Antibody variants against a lysine-rich face of a DUF1161 protein

A surface crowded with lysines poses a double problem for a binder: each side chain ends in a positive charge that needs water or a polar partner, but reaches it through a flexible hydrocarbon stem. On this bacterial DUF1161 domain-containing protein, the site spanned a helix, strands and neighbouring loops, with lysines scattered among nonpolar residues.

The target sequence was: MKKFILAVGLLSLAGSALAAGKPCEELKAEIAAKLDAKGVSGYSLEIVDKGAAAGGKIVGKCEGGAKVIVYKK

The starting antibody Fv was: VH: QVQLVQSGAEVKKPGSSVKVSCKASGGTSYISYISWVRQAPGQGLEYLGWIISSADEKKYNEKFKGRVTITADKSTSTAYMELSSLRSEDTAVYYCAREDLPSTSSSKEKMYWGQGTMVTVSS VL: DVVMTQSPLSLPVTLGQPASISCRSSQSLVDSGGDIWLYWFQQRPGQSPRRLIYKGSNRDSGVPDRFSGSGSGTDFTLKISRVEAEDVGVYYCMQGIQVPYTFGQGTKLEIK

Predicted complex (target, then binder):
């Protein structure tokens, strides 16, 4: 009984960490799927640390803003 | 919350052009898809084209190729659709729509519509 | 272009009863990654369209849970478990798998 409550409490802490941001590979895949469905080709998407982007256009952020997704064509 | 406000109704003569604006207020997304859709009186919905201003990408419905131009001005958060060589069958309500992808695991995909702009083409 | 066919085109429903709208596409709306590119919209009288369902079955923000989307491949259904007076309007399906995006003809839902 108490062990299950503690496990739920740990999941709540993990849930708080998950609420800090979407995994970058998931967001990148969603952006890629949408671009492809819109008929965009010949592009690349790269996950980089915030502030480390050089060139390209920022088209997403993930992991609570710690990382961004850069679009280049 | 994002609001899309379109320019006012227009009455045009055949052969002229119309340019409809769609200004966004509120909200920010790194990638937003702006689409233009029209609806003739008593008819269904017809897709004109779209723009992704953050990626400088746009596509048009080939039915309107050569007559439709879609642009965006990021400094004013305004998208535009221009339709040239107007005909009476272009009489319709023109809508802009904005689609935002989620940026966090807790966010859902969101979509917003402008109020519509009536364009009447008559001689 | 992908042809979208809705059935029925006119749907009179008694208040409080369920409603079901069918949509068929001329080709599969499922991409190689398994994503379903089918959308449902509602247009109330005198208003702009409003998205109800995206990617087959996901309710948009603020859409009541009495609305549900289902289906895959070329056959899709929008269901309203209990029709309310505010549900009067025209319902459209749309494919988002290839440009140009295309809509069904619309289904006019009325309270009888």
């Amino acid at each position: 009984m108490k062990k299950f409550i503690l496990a739920v409490g740990l999941l709540s802490l993990a849930g708080s960490a998950l609420a800090a941001g979407k995994p970058c590979e998931e967001l990148k895949a969603e952006i890629a799927a949408k671009l492809d469905a819109k008929g965009v080709s010949g592009y690349s998407l790269e996950i980089v640390d915030k502030g480390a982007a050089a060139g390209g256009k920022i088209v997403g952020k993930c992991e609570g803003g710690a990382k961004v997704i850069v679009y280049k064509k | 919350q994002v609001q899309l406000v379109q320019s006012g109704a227009e009455v045009k003569k055949p052969g002229s052009s119309v340019k409809v604006s769609c200004k966004a207020s509120g909200g920010t997304s790194y990638i937003s898809y702006i689409s233009w859709v029209r609806q003739a009186p008593g008819q269904g919905l017809e897709y004109l084209g779209w723009i992704i201003s953050s990626a400088d990408e746009k596509k048009y419905n080939e039915k309107f190729k050569g007559r439709v131009t879609i642009t965006a001005d990021k400094s004013t958060s305004t998208a535009y659709m221009e339709l040239s060589s107007l005909r009476s069958e272009d009489t319709a309500v023109y809508y802009c729509a904005r689609e935002d992808l989620p940026s966090t695991s807790s966010s859902k995909e969101k979509m917003y519509w402008g109020q519509g702009t009536m364009v009447t083409v008559s001689s | 272009d992908v042809v979208m066919t809705q059935s029925p085109l006119s749907l009179p429903v008694t208040l409080g009863q369920p409603a079901s709208i069918s949509c068929r596409s001329s080709q599969s709306l499922v991409d190689s990654g398994g994503d379903i590119w089918l959308y449902w919209f509602q247009q109330r009288p005198g208003q702009s369209p409003r998205r109800l369902i995206y990617k087959g079955s996901n309710r948009d923000s603020g859409v009541p849970d009495r609305f549900s989307g289902s289906g895959s491949g070329t056959d899709f259904t929008l269901k309203i478990s209990r029709v309310e007076a505010e549900d009067v309007g025209v319902y459209y399906c749309m494919q988002g798998i290839q440009v140009p995006y295309t809509f069904g003809q619309g289904t006019k839902l009325e309270i009888k």

All structures and outcomes here were computed, and none was measured in an experiment. Antibody residues carry H: or L: for the heavy or light chain, numbered sequentially along each, while target residues have no prefix. Each mutant was compared with the baseline, the best design up to that point.

H:Ala55→Arg, in CDR-H2, was predicted to be strongly deleterious. The alanine had rested against target Tyr71, whereas the mutant could not be placed on the target with confidence. A long cation was probably unwelcome so near Lys57 and Lys73.

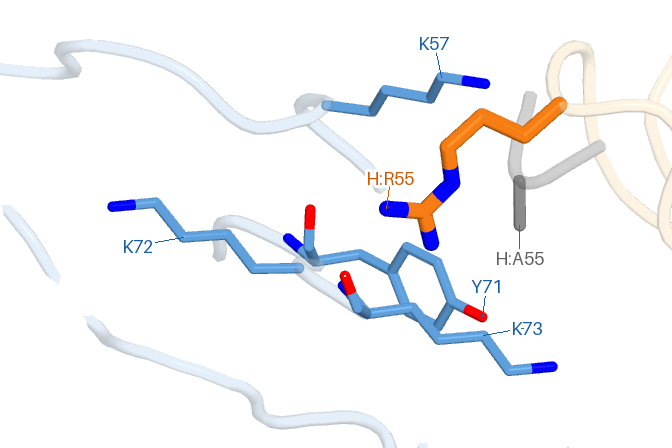
H:Ala55→Arg is laid onto the earlier pose near Lys57, Tyr71 and Lys73, with the old side chain gray, the new one orange and target residues blue. Only one of the repeated predictions is pictured each time, with dashes for its possible hydrogen bonds; the text counts only contacts that most of the models share.

With H:Ser105→Pro + L:Tyr101→Asp, the modelled interaction got much stronger, and the pair entered the baseline. In CDR-H3, the proline kept the serine's contacts with Gly21 and Lys22, reached Cys62, and added a main-chain hydrogen bond with Lys22. In CDR-L3, the tyrosine had bonded to the Ala37 backbone and leaned on Lys38; the aspartate formed a salt bridge to that lysine instead. Elsewhere, H:Pro102 met Glu30 and H:Tyr30 bonded to Lys61, while H:Glu109 lost its bridge to Lys34. Loop stiffening and charge pairing may both have helped, but their shares could not be separated.

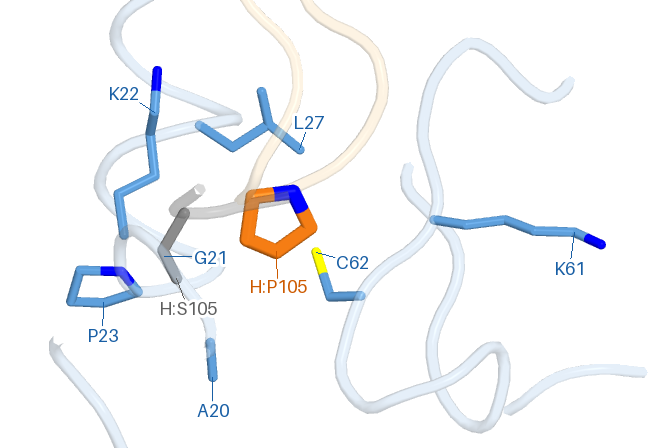
H:Ser105→Pro is shown with target Gly21, Lys22, Leu27 and Cys62.

H:Thr104→Ser was predicted to be harmful. Both side chains only grazed Leu27 and Lys61 from CDR-H3, so the local contacts explained little. The hydrogen bond from H:Lys59 to the Gly39 backbone disappeared, suggesting a shift beyond the loop itself.

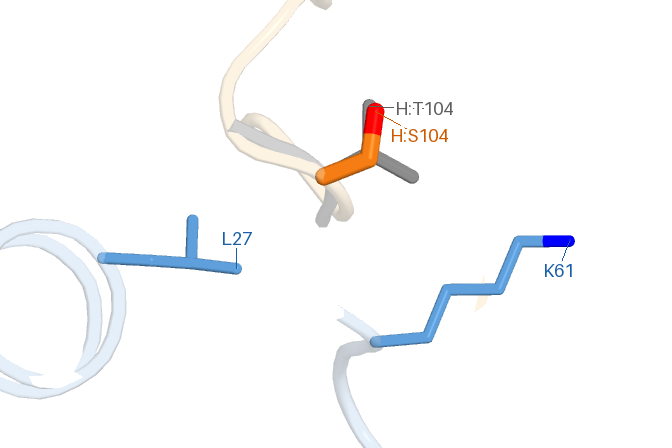
H:Thr104→Ser is shown beside target Leu27 and Lys61.

The modelled interaction got much weaker with H:Leu101→Val, also in CDR-H3. Valine retained the leucine's contact with Lys34 and even touched target Ile31, and the H:Glu109 bridge returned. However, polar links to Lys57, Gly39 and Lys61 were lost. Perhaps the shorter, branched residue could meet the helix only by pulling other loops out of position.

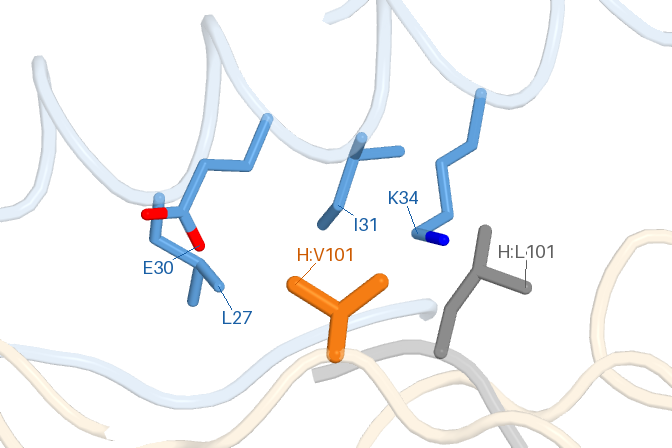
H:Leu101→Val is shown among target Leu27, Glu30, Ile31 and Lys34.

H:Ile31→Val + H:Pro105→Ile was predicted to be very harmful. The CDR-H1 valine still lay against Val59 and also met target Ile31. The isoleucine at H:105 touched Pro23, giving up the proline's packing on Gly21, Lys22 and Cys62 and its backbone hydrogen bond. The Lys57 salt bridge and the Glu30 contact also went. Losing the proline looked the likelier cause, although neither replacement was tested alone.

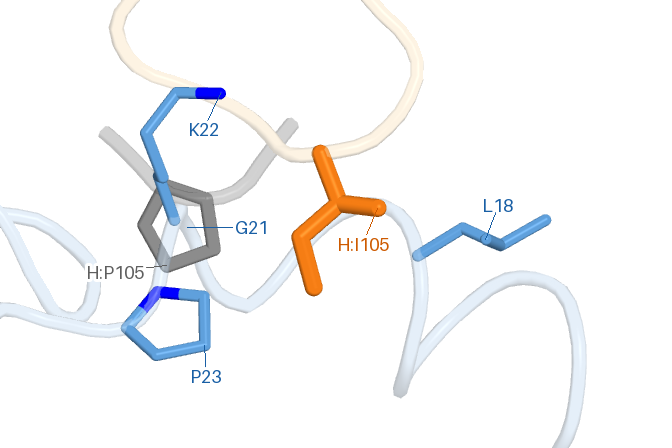
H:Pro105→Ile is shown near target Gly21, Lys22 and Pro23, with the old binder laid onto the new pose.

H:Lys59→Arg, a conservative replacement in CDR-H2, was predicted to be deleterious. Arginine preserved the hydrogen bond to the Gly39 backbone but no longer nestled against that residue, and H:Tyr30 lost its bond to Lys61. The broad guanidinium group may have fitted this target loop less closely.

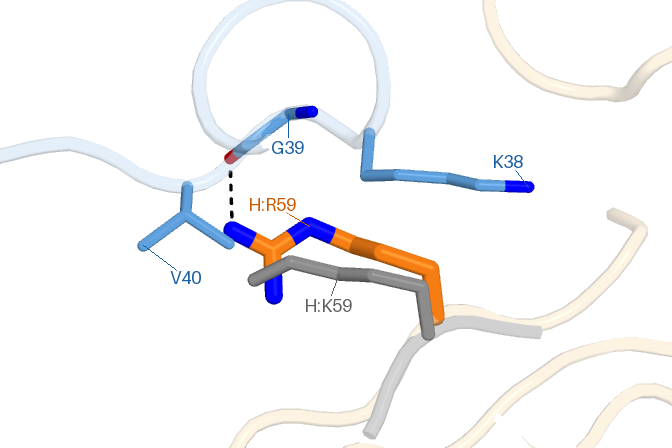
H:Lys59→Arg is shown with target Lys38, Gly39 and Val40.

H:Ser103→Gly made the modelled interaction much weaker. The serine had joined CDR-H3 to Lys61 through a main-chain hydrogen bond, and the mutant gave no reliable binding geometry. Glycine can make the same bond, so the likely cost was extra backbone freedom.

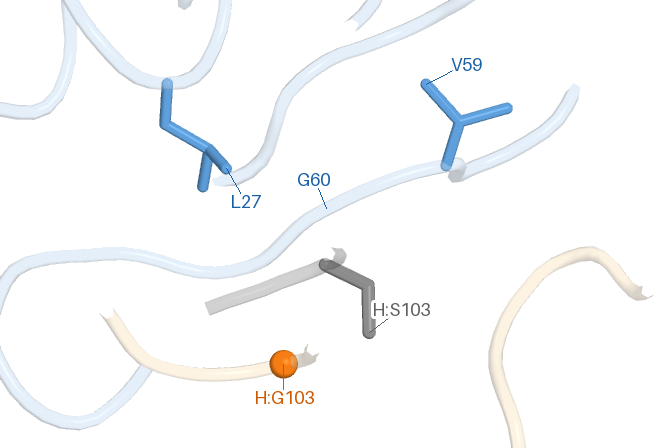
H:Ser103→Gly is laid onto the earlier pose near target Leu27, Val59 and Gly60.

Next door, H:Pro102→Phe was predicted to be highly deleterious. The proline had sat against Glu30, and with phenylalanine the placement of the antibody became uncertain. Both added bulk and the loss of a backbone constraint were plausible causes.

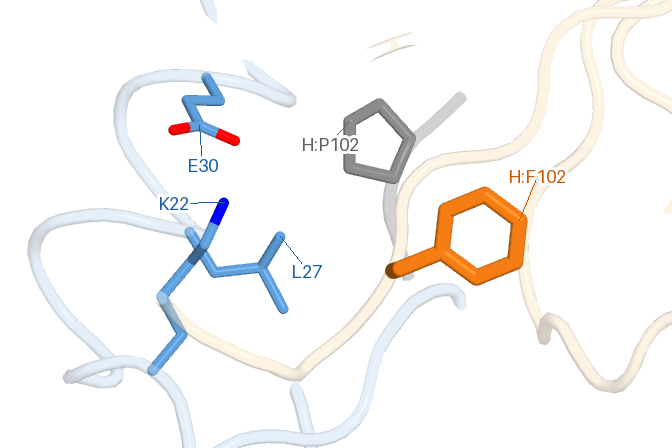
H:Pro102→Phe is shown with target Lys22, Leu27 and Glu30.

For H:Pro102→Glu + H:Ser107→Thr, the modelled interaction got far weaker. The glutamate left Glu30 and merely brushed Val59, Gly60 and Lys61, while the threonine lost the serine's faint contact with Lys22. The H:Ser103 backbone bond, the H:Pro105 contact with Cys62 and the Lys57 salt bridge vanished too. Repulsion from Glu30 may have contributed, but together with the phenylalanine result this suggested that proline maintained the loop's shape. A role for the threonine could not be excluded.

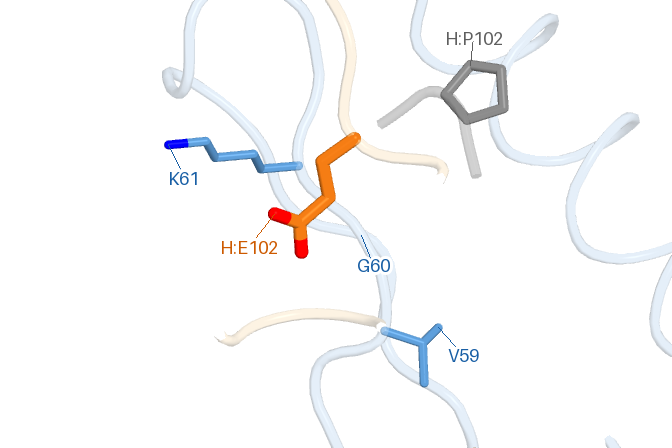
H:Pro102→Glu is shown near target Val59, Gly60 and Lys61, with the old binder laid onto the new pose.

H:Ala55→Leu was predicted to be beneficial and was carried forward. Leucine kept the Tyr71 contact and extended to Lys57, while H:Trp50 gained a hydrogen bond to the Lys38 backbone. Given the earlier arginine result, this position apparently had room for a larger side chain if it was nonpolar.

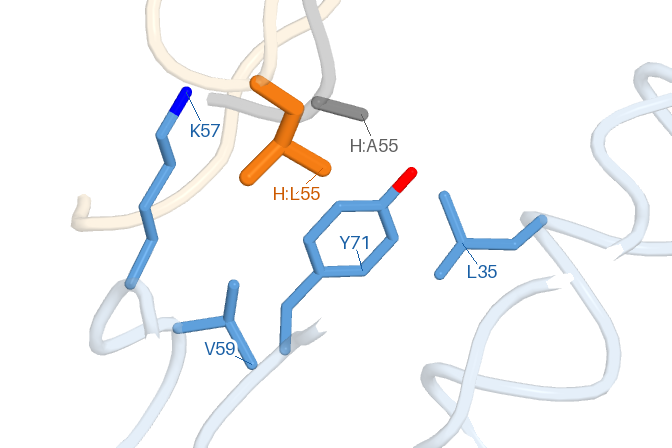
H:Ala55→Leu is shown among target Leu35, Lys57, Val59 and Tyr71.

H:Glu57→Val, in CDR-H2, was predicted to be neutral and was not kept. Valine still touched Val40 but gave up the hydrogen bond to Tyr71 and the salt bridge to Lys73, and the new H:Trp50 bond lapsed. Those polar contacts may have barely repaid their desolvation, or fresh packing on Gly60 and Leu27 elsewhere may have compensated.

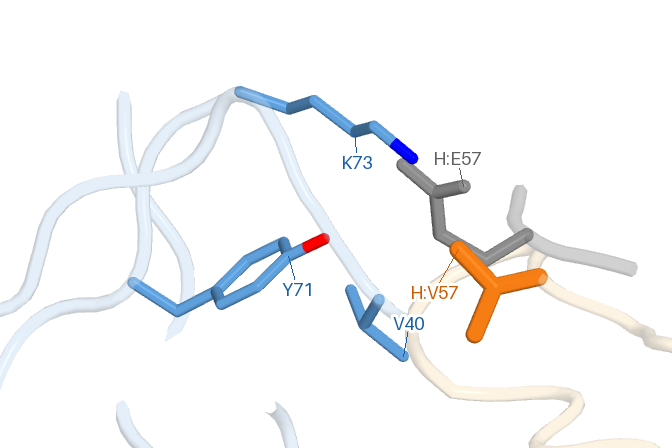
H:Glu57→Val is shown with target Val40, Tyr71 and Lys73.

H:Tyr30→Phe was predicted to be harmless, leaving the baseline as it was. The CDR-H1 ring still lay across Ile58, Val59 and Lys61, and only the hydrogen bond to Lys61 was lost. The hydroxyl therefore seemed dispensable, which also made the loss of this bond a poor explanation for earlier setbacks.

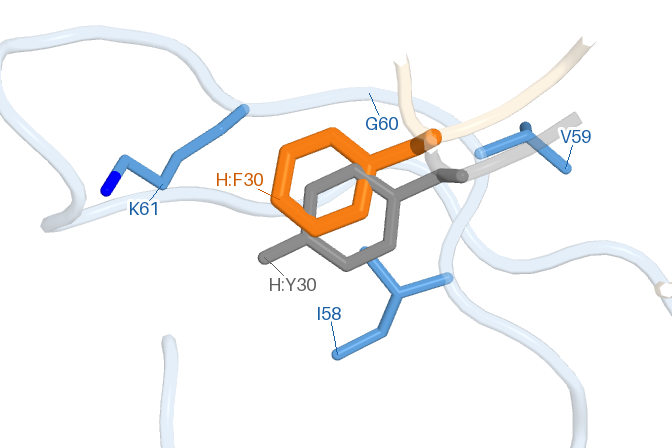
H:Tyr30→Phe is shown along target Ile58, Val59, Gly60 and Lys61.

The modelled interaction stayed about the same with H:Tyr33→Asp, which was not adopted. This CDR-H1 tyrosine had lain against Lys34 and Lys38. Aspartate let go of Lys34 and formed a salt bridge with Lys38, but L:Asp101 lost its own bridge to that lysine. One acidic partner appeared simply to have displaced another.

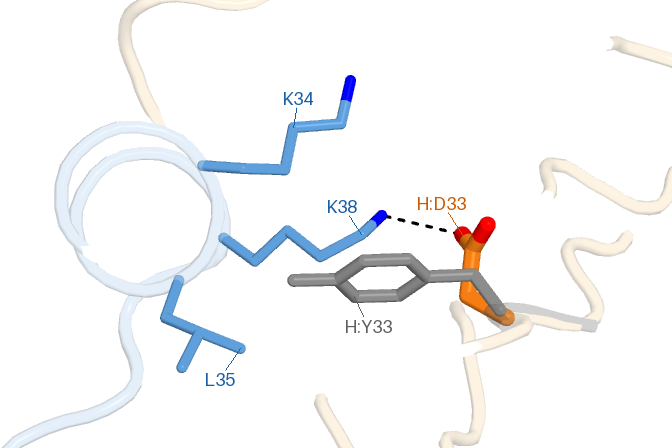
H:Tyr33→Asp is shown with target Lys34, Leu35 and Lys38.

H:Trp50→Asp + H:Leu101→Tyr was predicted to be severely deleterious. The CDR-H2 tryptophan had covered Lys38 and Val40, and the leucine had pressed against Lys34. No dependable model of the mutant complex emerged, so the cause could have been lost packing at one position, crowding at the other, or both.

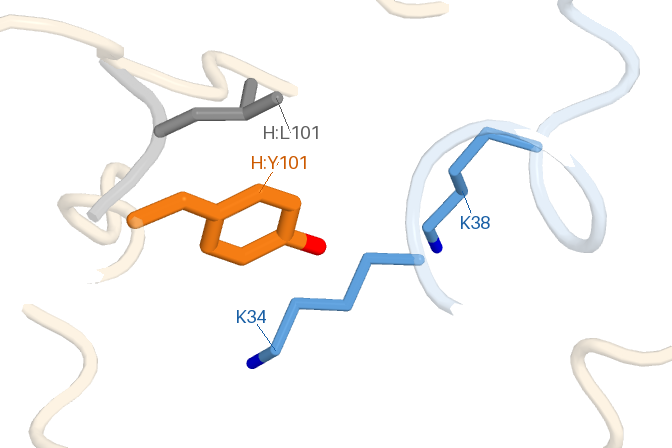
H:Leu101→Tyr is shown beside target Lys34 and Lys38.

In CDR-L1, L:Asp35→Asn was predicted to be neutral, and the baseline stood. Either residue only skimmed Ala33, as might be expected at the rim of the site. A salt bridge appeared between L:Lys55 and Glu30 without evident benefit.

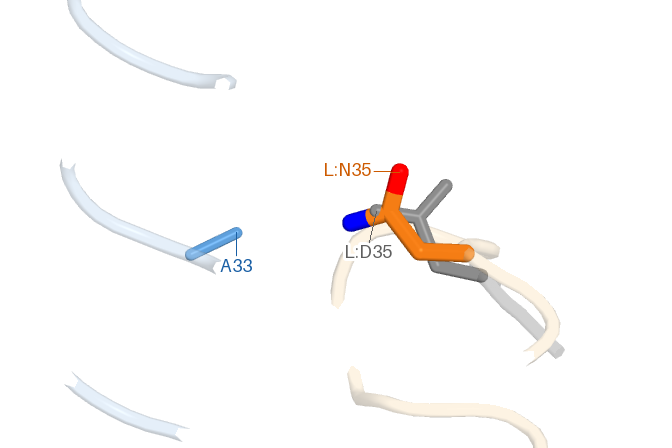
L:Asp35→Asn is shown next to target Ala33.

With H:Trp50→Glu, the modelled interaction got much weaker. Glutamate stayed in contact with Lys38 and formed a salt bridge to it, but lost the Val40 contact and the hydrogen bond to the Lys38 backbone. A complementary charge was apparently no substitute for the broad indole surface and its hydrogen-bond donor.

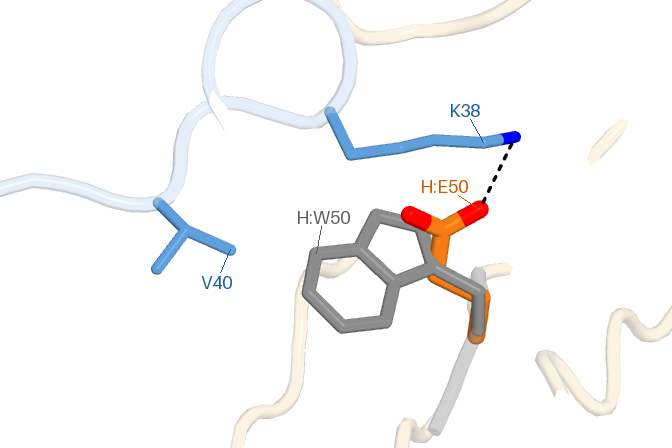
H:Trp50→Glu is shown with target Lys38 and Val40.

H:Tyr33→Val was predicted to be helpful and joined the baseline. Valine surrendered the tyrosine's packing on Lys34 and scarcely reached Lys38, so the gain seemed indirect. H:Leu55 moved from Lys57 to Leu35, H:Pro105 met Leu27, and H:Tyr30 met Gly60. Removing the ring may have let the loops settle more closely. Since the similarly small aspartate had been neutral, it probably also mattered that valine did not compete with L:Asp101 for Lys38.

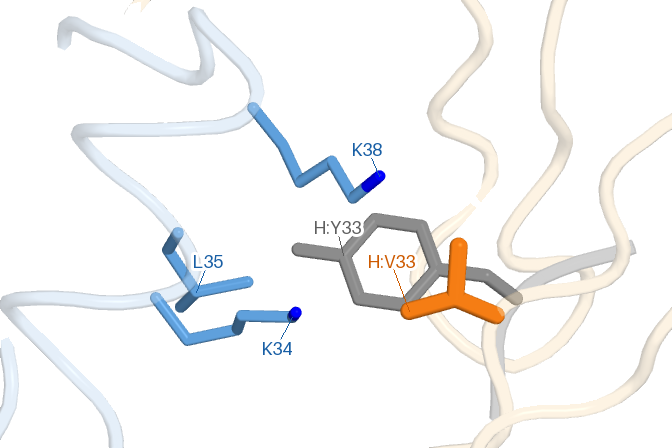
H:Tyr33→Val is shown with target Lys34, Leu35 and Lys38.

H:Leu101→Arg was predicted to be very harmful. In this baseline the leucine touched both target Ile31 and Lys34, and arginine kept only the latter. H:Leu55 slipped back from Leu35 to Lys57, and the bond to Gly39 was lost. A cation beside Lys34 was probably unfavourable, and the earlier valine result suggested that leucine's shape mattered as well.

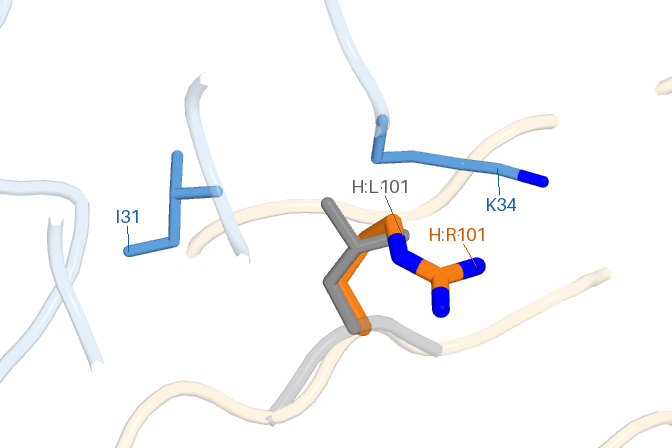
H:Leu101→Arg is shown beside target Ile31 and Lys34.

The best design overall carried H:Tyr33→Val + H:Ala55→Leu + H:Ser105→Pro + L:Tyr101→Asp. Its modelled interaction was much stronger than that of the starting antibody, and its interface was predicted with confidence.

Its sequence was: VH: QVQLVQSGAEVKKPGSSVKVSCKASGGTSYISVISWVRQAPGQGLEYLGWIISSLDEKKYNEKFKGRVTITADKSTSTAYMELSSLRSEDTAVYYCAREDLPSTPSSKEKMYWGQGTMVTVSS VL: DVVMTQSPLSLPVTLGQPASISCRSSQSLVDSGGDIWLYWFQQRPGQSPRRLIYKGSNRDSGVPDRFSGSGSGTDFTLKISRVEAEDVGVYYCMQGIQVPDTFGQGTKLEIK

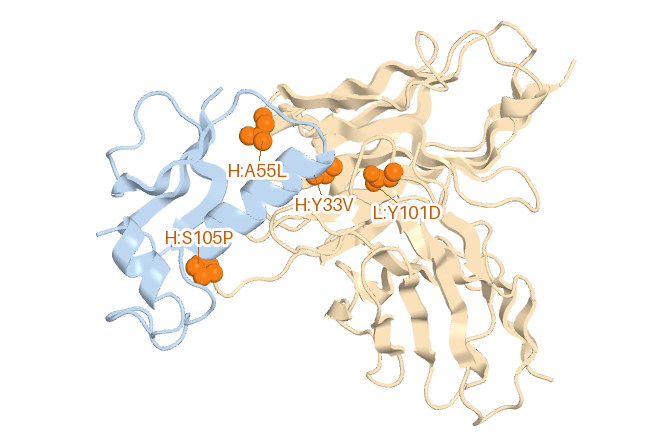
The whole final complex is shown with the target pale blue, the binder pale orange and the side chains that differ from the start as orange spheres.

Taken together, the predictions favoured close nonpolar packing along the target helix, with tryptophan at H:50 over Lys38 and Val40, leucine at H:101 against Ile31 and Lys34, and leucine at H:55 against Leu35 and Tyr71. They preferred a small nonpolar residue at H:33 and accepted either aromatic ring tried at H:30. In CDR-H3 they favoured H:Pro102, H:Ser103, H:Thr104 and H:Pro105, a presumably stiff segment that bonded through its backbone to Lys61 and Lys22, and at H:59 they favoured lysine against Gly39.

Acidic residues met the lysine tips in the best model, with H:Glu99 at Lys34, H:Asp56 at Lys57 and L:Asp101 at Lys38, although the bridge to Lys73 appeared expendable and another acid aimed at Lys38 brought no gain. The changes to avoid, on these predictions, were arginine at H:55, H:59 or H:101, shortening H:Leu101, loosening CDR-H3, and trading the packing of H:Trp50 for a salt bridge.